Designing a minibinder against a Verrucomicrobiota anti-sigma factor

Target, an anti-sigma factor from Verrucomicrobiota: MNFEEFQNQSRLYVIGALDPEELEEFERARKKFGKKAEKCITECYGLHEAFALSLRPAKASAAIKERLMSMVRARKEA

Starting binder: SLRELLERLYAILQKDELSKEDLKAVGLVLTKPEAVGAFMDAHRNSPDMRALINAVLEKFAEKLGEWSKRVAEKHAKNLAEHN

A model of the two together, with the target as the first chain:
């Protein structure tokens, strides 16, 4: 895996979106890239944490969810 | 536009049989540095966009958790079959 691919996988890694096989491959690449990999992962965690903190827990209203579902249904029927 | 992107992501997350590939695609879009900056700005400055962004993130977290649970259950079953 090249470093650009590693950066993409790091973003999935920090949110828990890698399955066991993908995680094994990721960890091998992490060792291969060394300090460069650790810096990348730290930056991904920082970005994710800043993103989550900016959103502070506000649940989407039922009305917003229903409006989105109506749009999805309309696109399928069109 | 950012609204159209978020609506498309939400539509993907509503699929009855959401694949691992679908989840990863949504996750990559949601975590792209350029997109995160735009989401944070829109969330701060627009109540309507705030609600839409929260709906997408909440749904993504729900689906990711369901997928993670299915992965864990499949792994445990595979181990049991090898014993």
């Amino acid at each position: 895996m090249n470093f650009e691919e590693f950066q993409n996988q790091s973003r999935l890694y920090v949110i828990g979106a890698l399955d066991p096989e993908e995680l094994e491959e990721f960890e091998r690449a992490r060792k291969k890239f060394g300090k460069k990999a650790e810096k990348c992962i730290t930056e991904c965690y920082g970005l994710h944490e800043a993103f989550a903190l900016s959103l502070r827990p506000a649940k989407a209203s039922a009305a917003i969810k229903e409006r989105l579902m109506s749009m999805v249904r309309a696109r399928k029927e069109a | 536009s950012l609204r159209e992107l978020l609506e498309r992501l939400y539509a993907i997350l509503q699929k009855d049989e959401l694949s691992k590939e679908d989840l990863k695609a949504v996750g990559l879009v949601l975590t792209k540095p350029e997109a995160v900056g735009a989401f944070m700005d829109a969330h701060r400055n627009s109540p309507d966009m705030r609600a839409l962004i929260n709906a997408v993130l909440e749904k993504f977290a729900e689906k990711l958790g369901e997928w993670s649970k299915r992965v864990a259950e499949k792994h445990a079953k595979n181990l049991a079959e090898h014993n």

All structures and outcomes here are computed predictions, plausible but not verified by experiment.

1. Q: Binder Lys20 forms salt bridges with target Asp19 and Glu22, while Gly27, also in helix 2, grazes target Leu12 and Ile15. Is the K20N/G27I mutant affinity-enhancing, affinity-reducing or neutral? A: Affinity-reducing, by prediction, so the starting binder remains the working design. The mutant cannot be placed reliably on the target. Lost charge pairing or crowding at position 27 could be responsible.

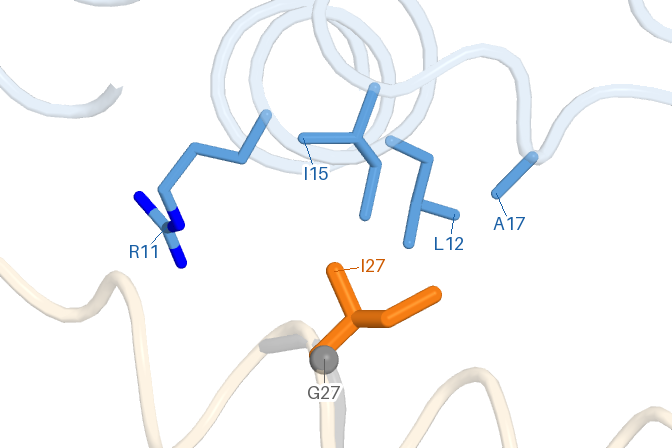
G27I near target Arg11, Leu12, Ile15 and Ala17, with the old side chain gray, the new one orange and target residues blue. Each close-up shows one of several predicted models, with close polar atoms joined by dashes; the discussion ignores those that don't recur across predictions.

2. Q: Leu28 in binder helix 2 rests against target Asn8 and Leu12, and Val36 in helix 3 against target Leu47 and Phe51. Do L28W and V36Q strengthen the binder's hold? A: No, predicted binding gets weaker, and both are dropped. No dependable complex emerges. Tryptophan may be too bulky, or glutamine too polar for its hydrophobic neighbors.

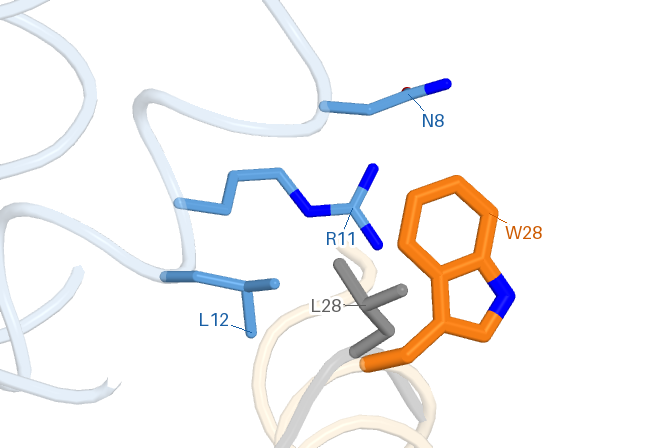
L28W beside target Asn8, Arg11 and Leu12.

3. Q: Binder Phe39 in helix 3 meets target Phe51, and Trp67 in helix 4 covers the target loop at Ala17, Leu18 and Asp19. What would you expect from F39Y with W67H? A: Expect weaker binding, likely; neither is kept. The binding geometry is uncertain, but histidine offers less surface, and tyrosine may bury an unpaired hydroxyl.

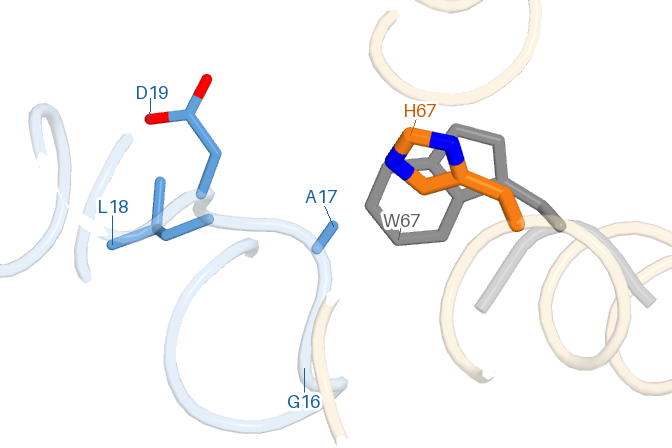
W67H beside target Gly16, Ala17, Leu18 and Asp19.

4. Q: Binder Phe39 lies against target Phe51, while Ser68 in helix 4 has no consistent target partner. How would you classify F39M with S68Q? A: Affinity-enhancing, as modelled, and this becomes the working design. Met39 keeps the Phe51 contact and Gln68 hydrogen-bonds to the backbone of target Gly16, although binder Ile53 leaves target Leu55. Glutamine's longer reach plausibly helps, but methionine may contribute too.

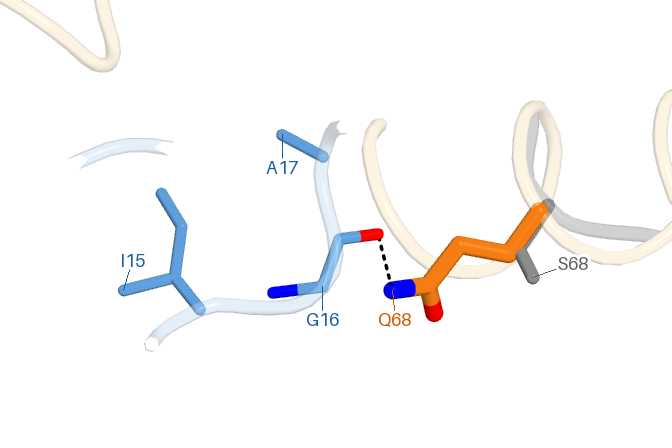
S68Q beside target Ile15, Gly16 and Ala17.

5. Q: Lys32, in a binder loop, brushes target Arg11, and Leu57 in helix 4 presses on target Phe51 and Leu55. Do K32D and L57A strengthen the hold? A: Yes, predicted binding strengthens, and both carry forward. Asp32 forms a salt bridge with Arg11. Ala57 only skims Leu55, but binder Ile53 now meets Phe51. Turning a like-charge pairing into an attraction may outweigh any lost packing.

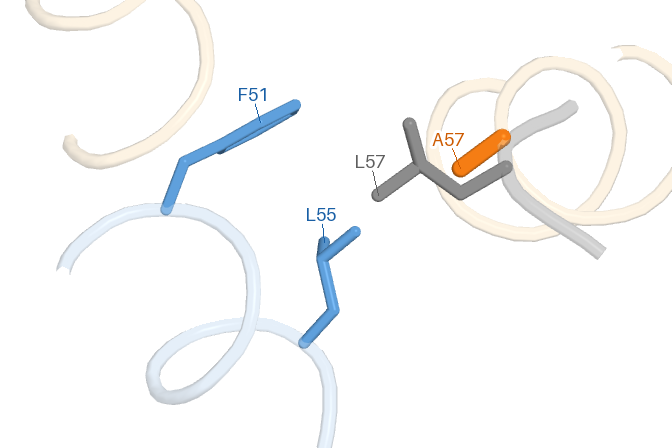
L57A beside target Phe51 and Leu55.

6. Q: Asn54 in binder helix 4 just reaches target Leu55, and Trp67 spans target Ala17 through Asp19. What would you expect from N54L with W67Y? A: Expect weaker binding, so the working design stands. Binder Leu54 and Ile53 both gain packing against Leu55, but Tyr67 only grazes Ala17 and Asp19. Losing the broad indole ring probably costs more than the new packing returns.

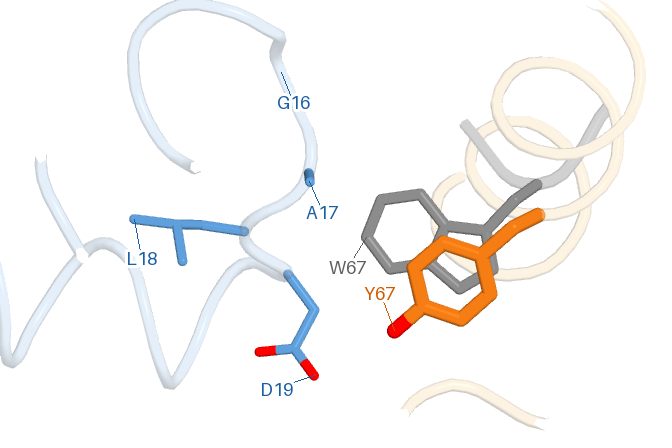
W67Y beside target Gly16, Ala17, Leu18 and Asp19.

7. Q: Leu30 in binder helix 2 lightly touches target Phe51, while Met40 in helix 3 nestles against target Ala50, Phe51 and Ser54. How would you classify L30K with M40F? A: Strongly affinity-reducing, by prediction, and both are discarded. No trustworthy placement is found. A charge near Phe51 may be costly, as may a rigid ring replacing flexible methionine.

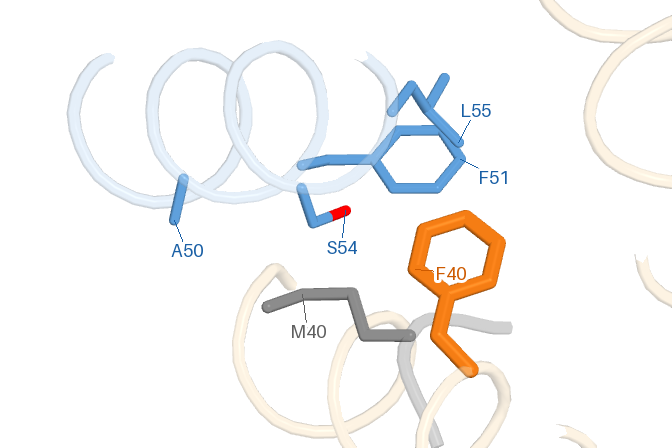
M40F, overlaid on the earlier pose, with target Ala50, Phe51, Ser54 and Leu55.

8. Q: Binder Asp32 pairs with target Arg11, and Val36 contacts target Leu47 and Phe51. Do D32T and V36M tighten the hold? A: No, computed binding gets weaker, and neither is kept. Met36 retains both partners, but Thr32 hardly reaches Arg11, and binder Ile53 loses Phe51. The missing salt bridge is a likely cause, though the longer methionine may also disturb nearby packing.

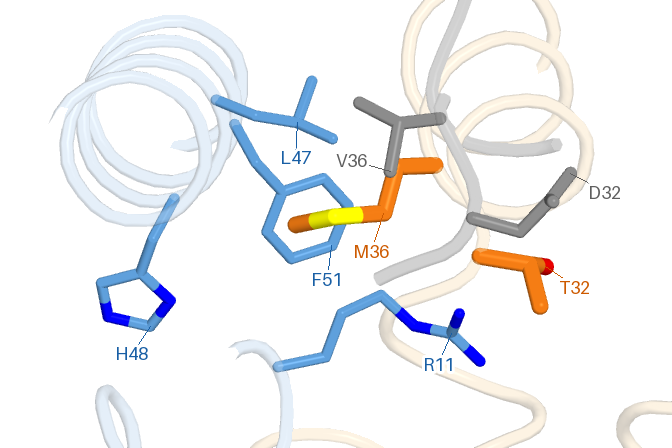
V36M and D32T with target Arg11, Leu47, His48 and Phe51.

9. Q: Leu23 in binder helix 2 makes no lasting target contact, and His75 in helix 4 sits against target Pro20. What would you expect from L23I with H75W? A: Expect stronger binding, probably; both join the working design. Trp75 stays on Pro20, Ile23 brushes target Ala17, and binder Lys20 adds packing against target Glu22. A wider aromatic face may suit the proline ring, though neither mutation is tested alone.

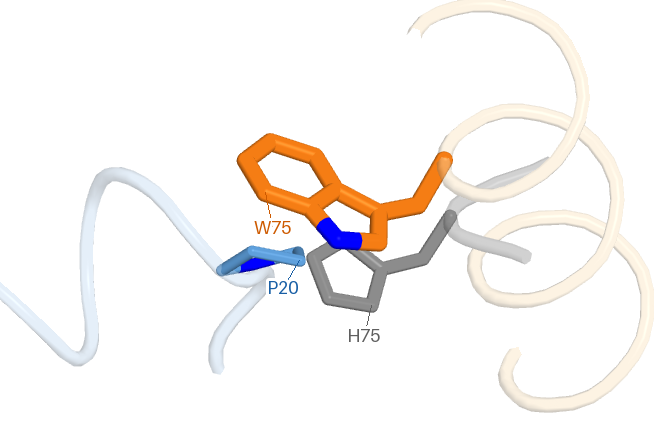
H75W beside target Pro20.

10. Q: Lys24 in binder helix 2 lies along target Leu12 and forms a salt bridge with target Glu22; Phe60 in helix 4 contacts target Ile15. How would you classify K24Y with F60L? A: Strongly affinity-reducing, as modelled, leaving the working design unchanged. The complex is too uncertain to assign contacts. Tyrosine's lack of charge or leucine's smaller surface could explain the loss.

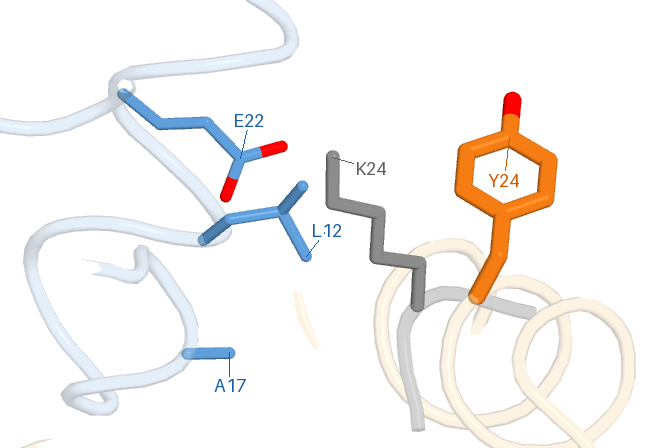
K24Y, overlaid on the earlier pose, with target Leu12, Ala17 and Glu22.

11. Q: Binder Lys24 engages target Leu12 and Glu22, and Met40 covers target Ala50, Phe51 and Ser54. Do K24S and M40V strengthen the hold? A: No, predicted binding gets much weaker, and both are dropped. Ser24 only grazes Leu12, and Val40 keeps just Phe51. Binder Lys20 trades its salt bridge with target Asp19 for a hydrogen bond to the target's Ala17 backbone, while binder Ile53 loses Phe51. The replacements seem too short to reach their partners.

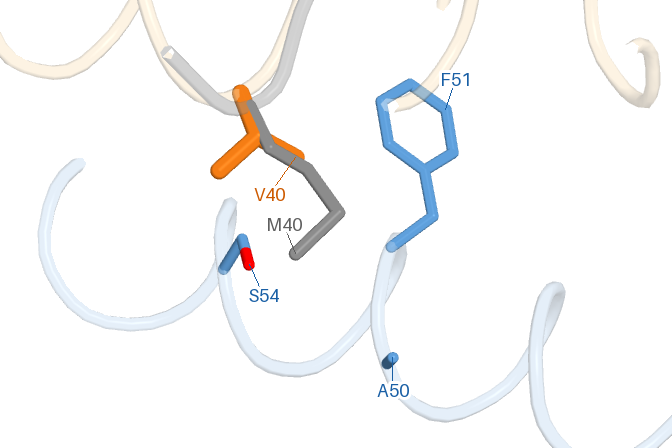
M40V beside target Ala50, Phe51 and Ser54.

12. Q: His43 in binder helix 3 hydrogen-bonds to the backbone of target Ser54 and leans on target Leu55, which binder Asn54 scarcely touches. What would you expect from H43S with N54M? A: Expect stronger binding; both carry forward. Ser43 makes only glancing contacts, but binder Met54 and Ile53 settle against Leu55, and binder Arg50 hydrogen-bonds to its backbone. Better enclosure of this leucine apparently more than replaces the histidine's contacts.

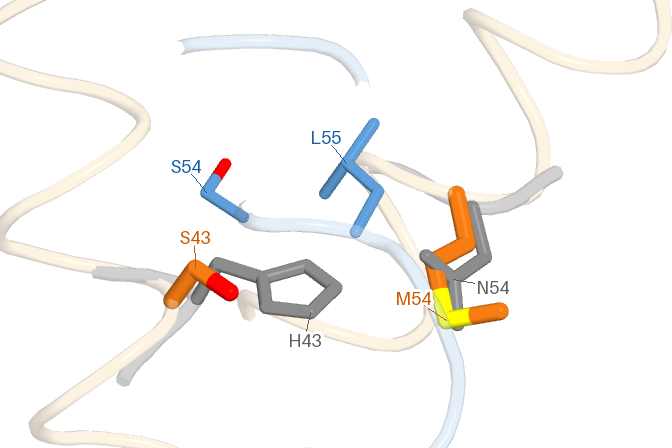
H43S and N54M beside target Ser54 and Leu55.

13. Q: Pro33 in binder helix 3 rests on target Leu47, and Ile53 in helix 4 on target Phe51 and Leu55. How would you classify P33M with I53M? A: Affinity-reducing, by prediction, so neither is kept. Met53 holds both partners, while Met33 only skims Leu47. Binder Ala51, Leu52 and Met54 gain contacts with target Ile64, Leu68 and Ala58, respectively, so contacts alone explain the result poorly. Proline may help shape the start of its helix.

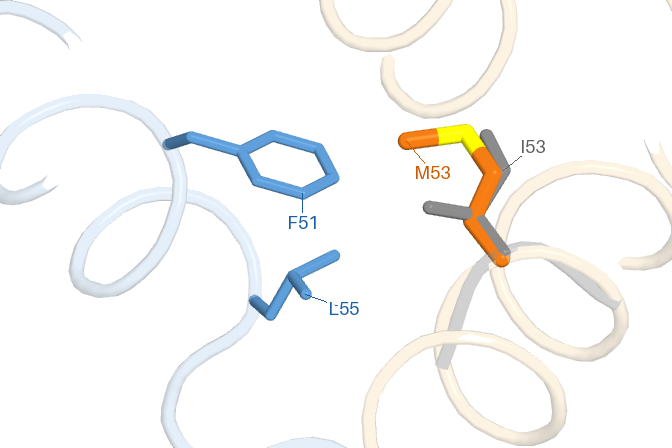
I53M with target Phe51 and Leu55, the old binder overlaid on the new pose.

14. Q: Arg50 in binder helix 4 packs against target Leu55 and hydrogen-bonds to its backbone, while Trp67 covers target Ala17 through Asp19. Do R50I and W67Y strengthen the hold? A: No, modelled binding gets much weaker, and the working design stands. Ile50 has no stable partner, Tyr67 again just brushes Ala17 and Asp19, and binder Lys20 loses its packing against target Glu22. Loosening two separate patches probably explains the large drop.

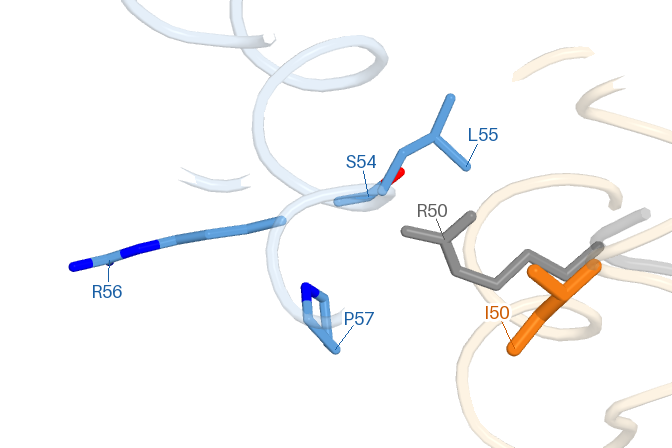
R50I near target Ser54, Leu55, Arg56 and Pro57.

15. Q: Binder Leu30 grazes target Phe51, and Ile53 sits against target Phe51 and Leu55. What would you expect from L30T with I53R? A: Expect much weaker binding; both are discarded. Both new residues contact Phe51, and Arg53 hydrogen-bonds to its backbone and to target Ser54, but the binder shifts. Its Thr31 moves from target Ile15 to His48, its Asp32 loses the salt bridge to target Arg11, and its Val36 leaves Phe51. These losses appear to outweigh the gains, which include binder Ala57 meeting Phe51 and Leu55.

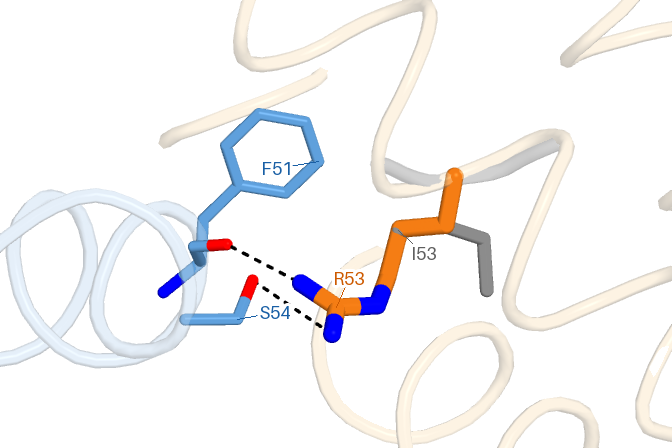
I53R with target Phe51 and Ser54, the old binder overlaid on the new pose.

16. Q: Binder Met39 contacts target Phe51, and Met54 contacts target Leu55. How would you classify M39I with M54V? A: Roughly neutral for predicted affinity, and the working design is retained. Ile39 keeps Phe51, while Val54 only just reaches Leu55. Other binder residues around Leu55 may cushion the loss, or the two mutations may offset each other.

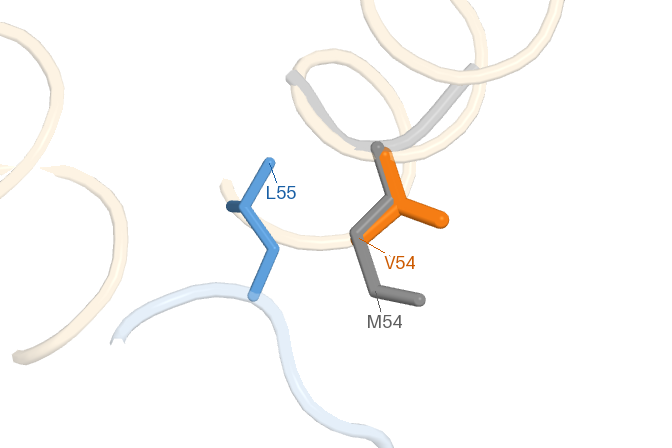
M54V with target Leu55, the old binder overlaid on the new pose.

The best design is mutant 12, which carries L23I, K32D, F39M, H43S, N54M, L57A, S68Q and H75W. It is predicted to bind far better than the starting binder, with a confidently modelled interface.

Its sequence: SLRELLERLYAILQKDELSKEDIKAVGLVLTDPEAVGAMMDASRNSPDMRALIMAVAEKFAEKLGEWQKRVAEKWAKNLAEHN

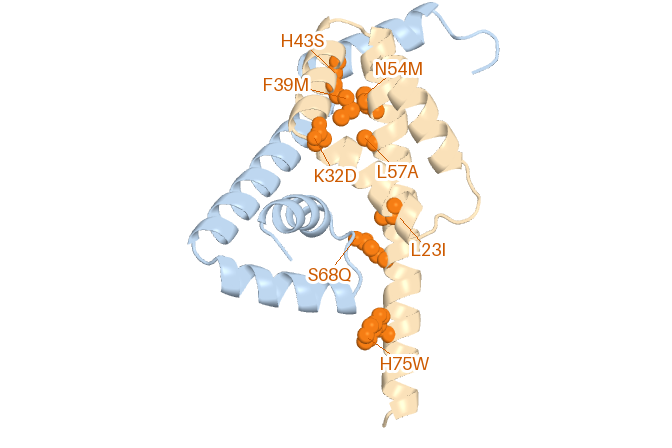
The final complex, with the target pale blue, the binder pale orange and side chains that differ from the start as orange spheres.

What does this target want from a binder? Because the mutations come in pairs, preferences at single positions are inferences. Along the target helix bearing Leu47, Phe51 and Leu55, the predictions favor nonpolar, nonaromatic side chains: binder Pro33, Val36, Met40 and Ile53, with Met39 and Met54, which tolerate a joint change to isoleucine and valine. Around target Leu12, Ile15 and the stretch from Ala17 to Pro20, they favor designs with binder Leu28, Thr31, Phe60, Leu64 and Val71, plus the broad rings of Trp67 and Trp75.

Among polar contacts, the predictions favor matched charges and side chains long enough to reach the target backbone. Binder Lys20 and Lys24 face the acidic patch of target Asp19 and Glu22, and binder Asp32 faces target Arg11. Binder Gln68 and Arg50 reach the backbone of target Gly16 and Leu55, respectively.

The predictions disfavor mutants that remove those charges, shrink the ring at binder position 67, replace binder Met40 with a short or rigid side chain, or put a positive charge beside target Phe51. Added contacts are not favored when they come at the cost of these anchors.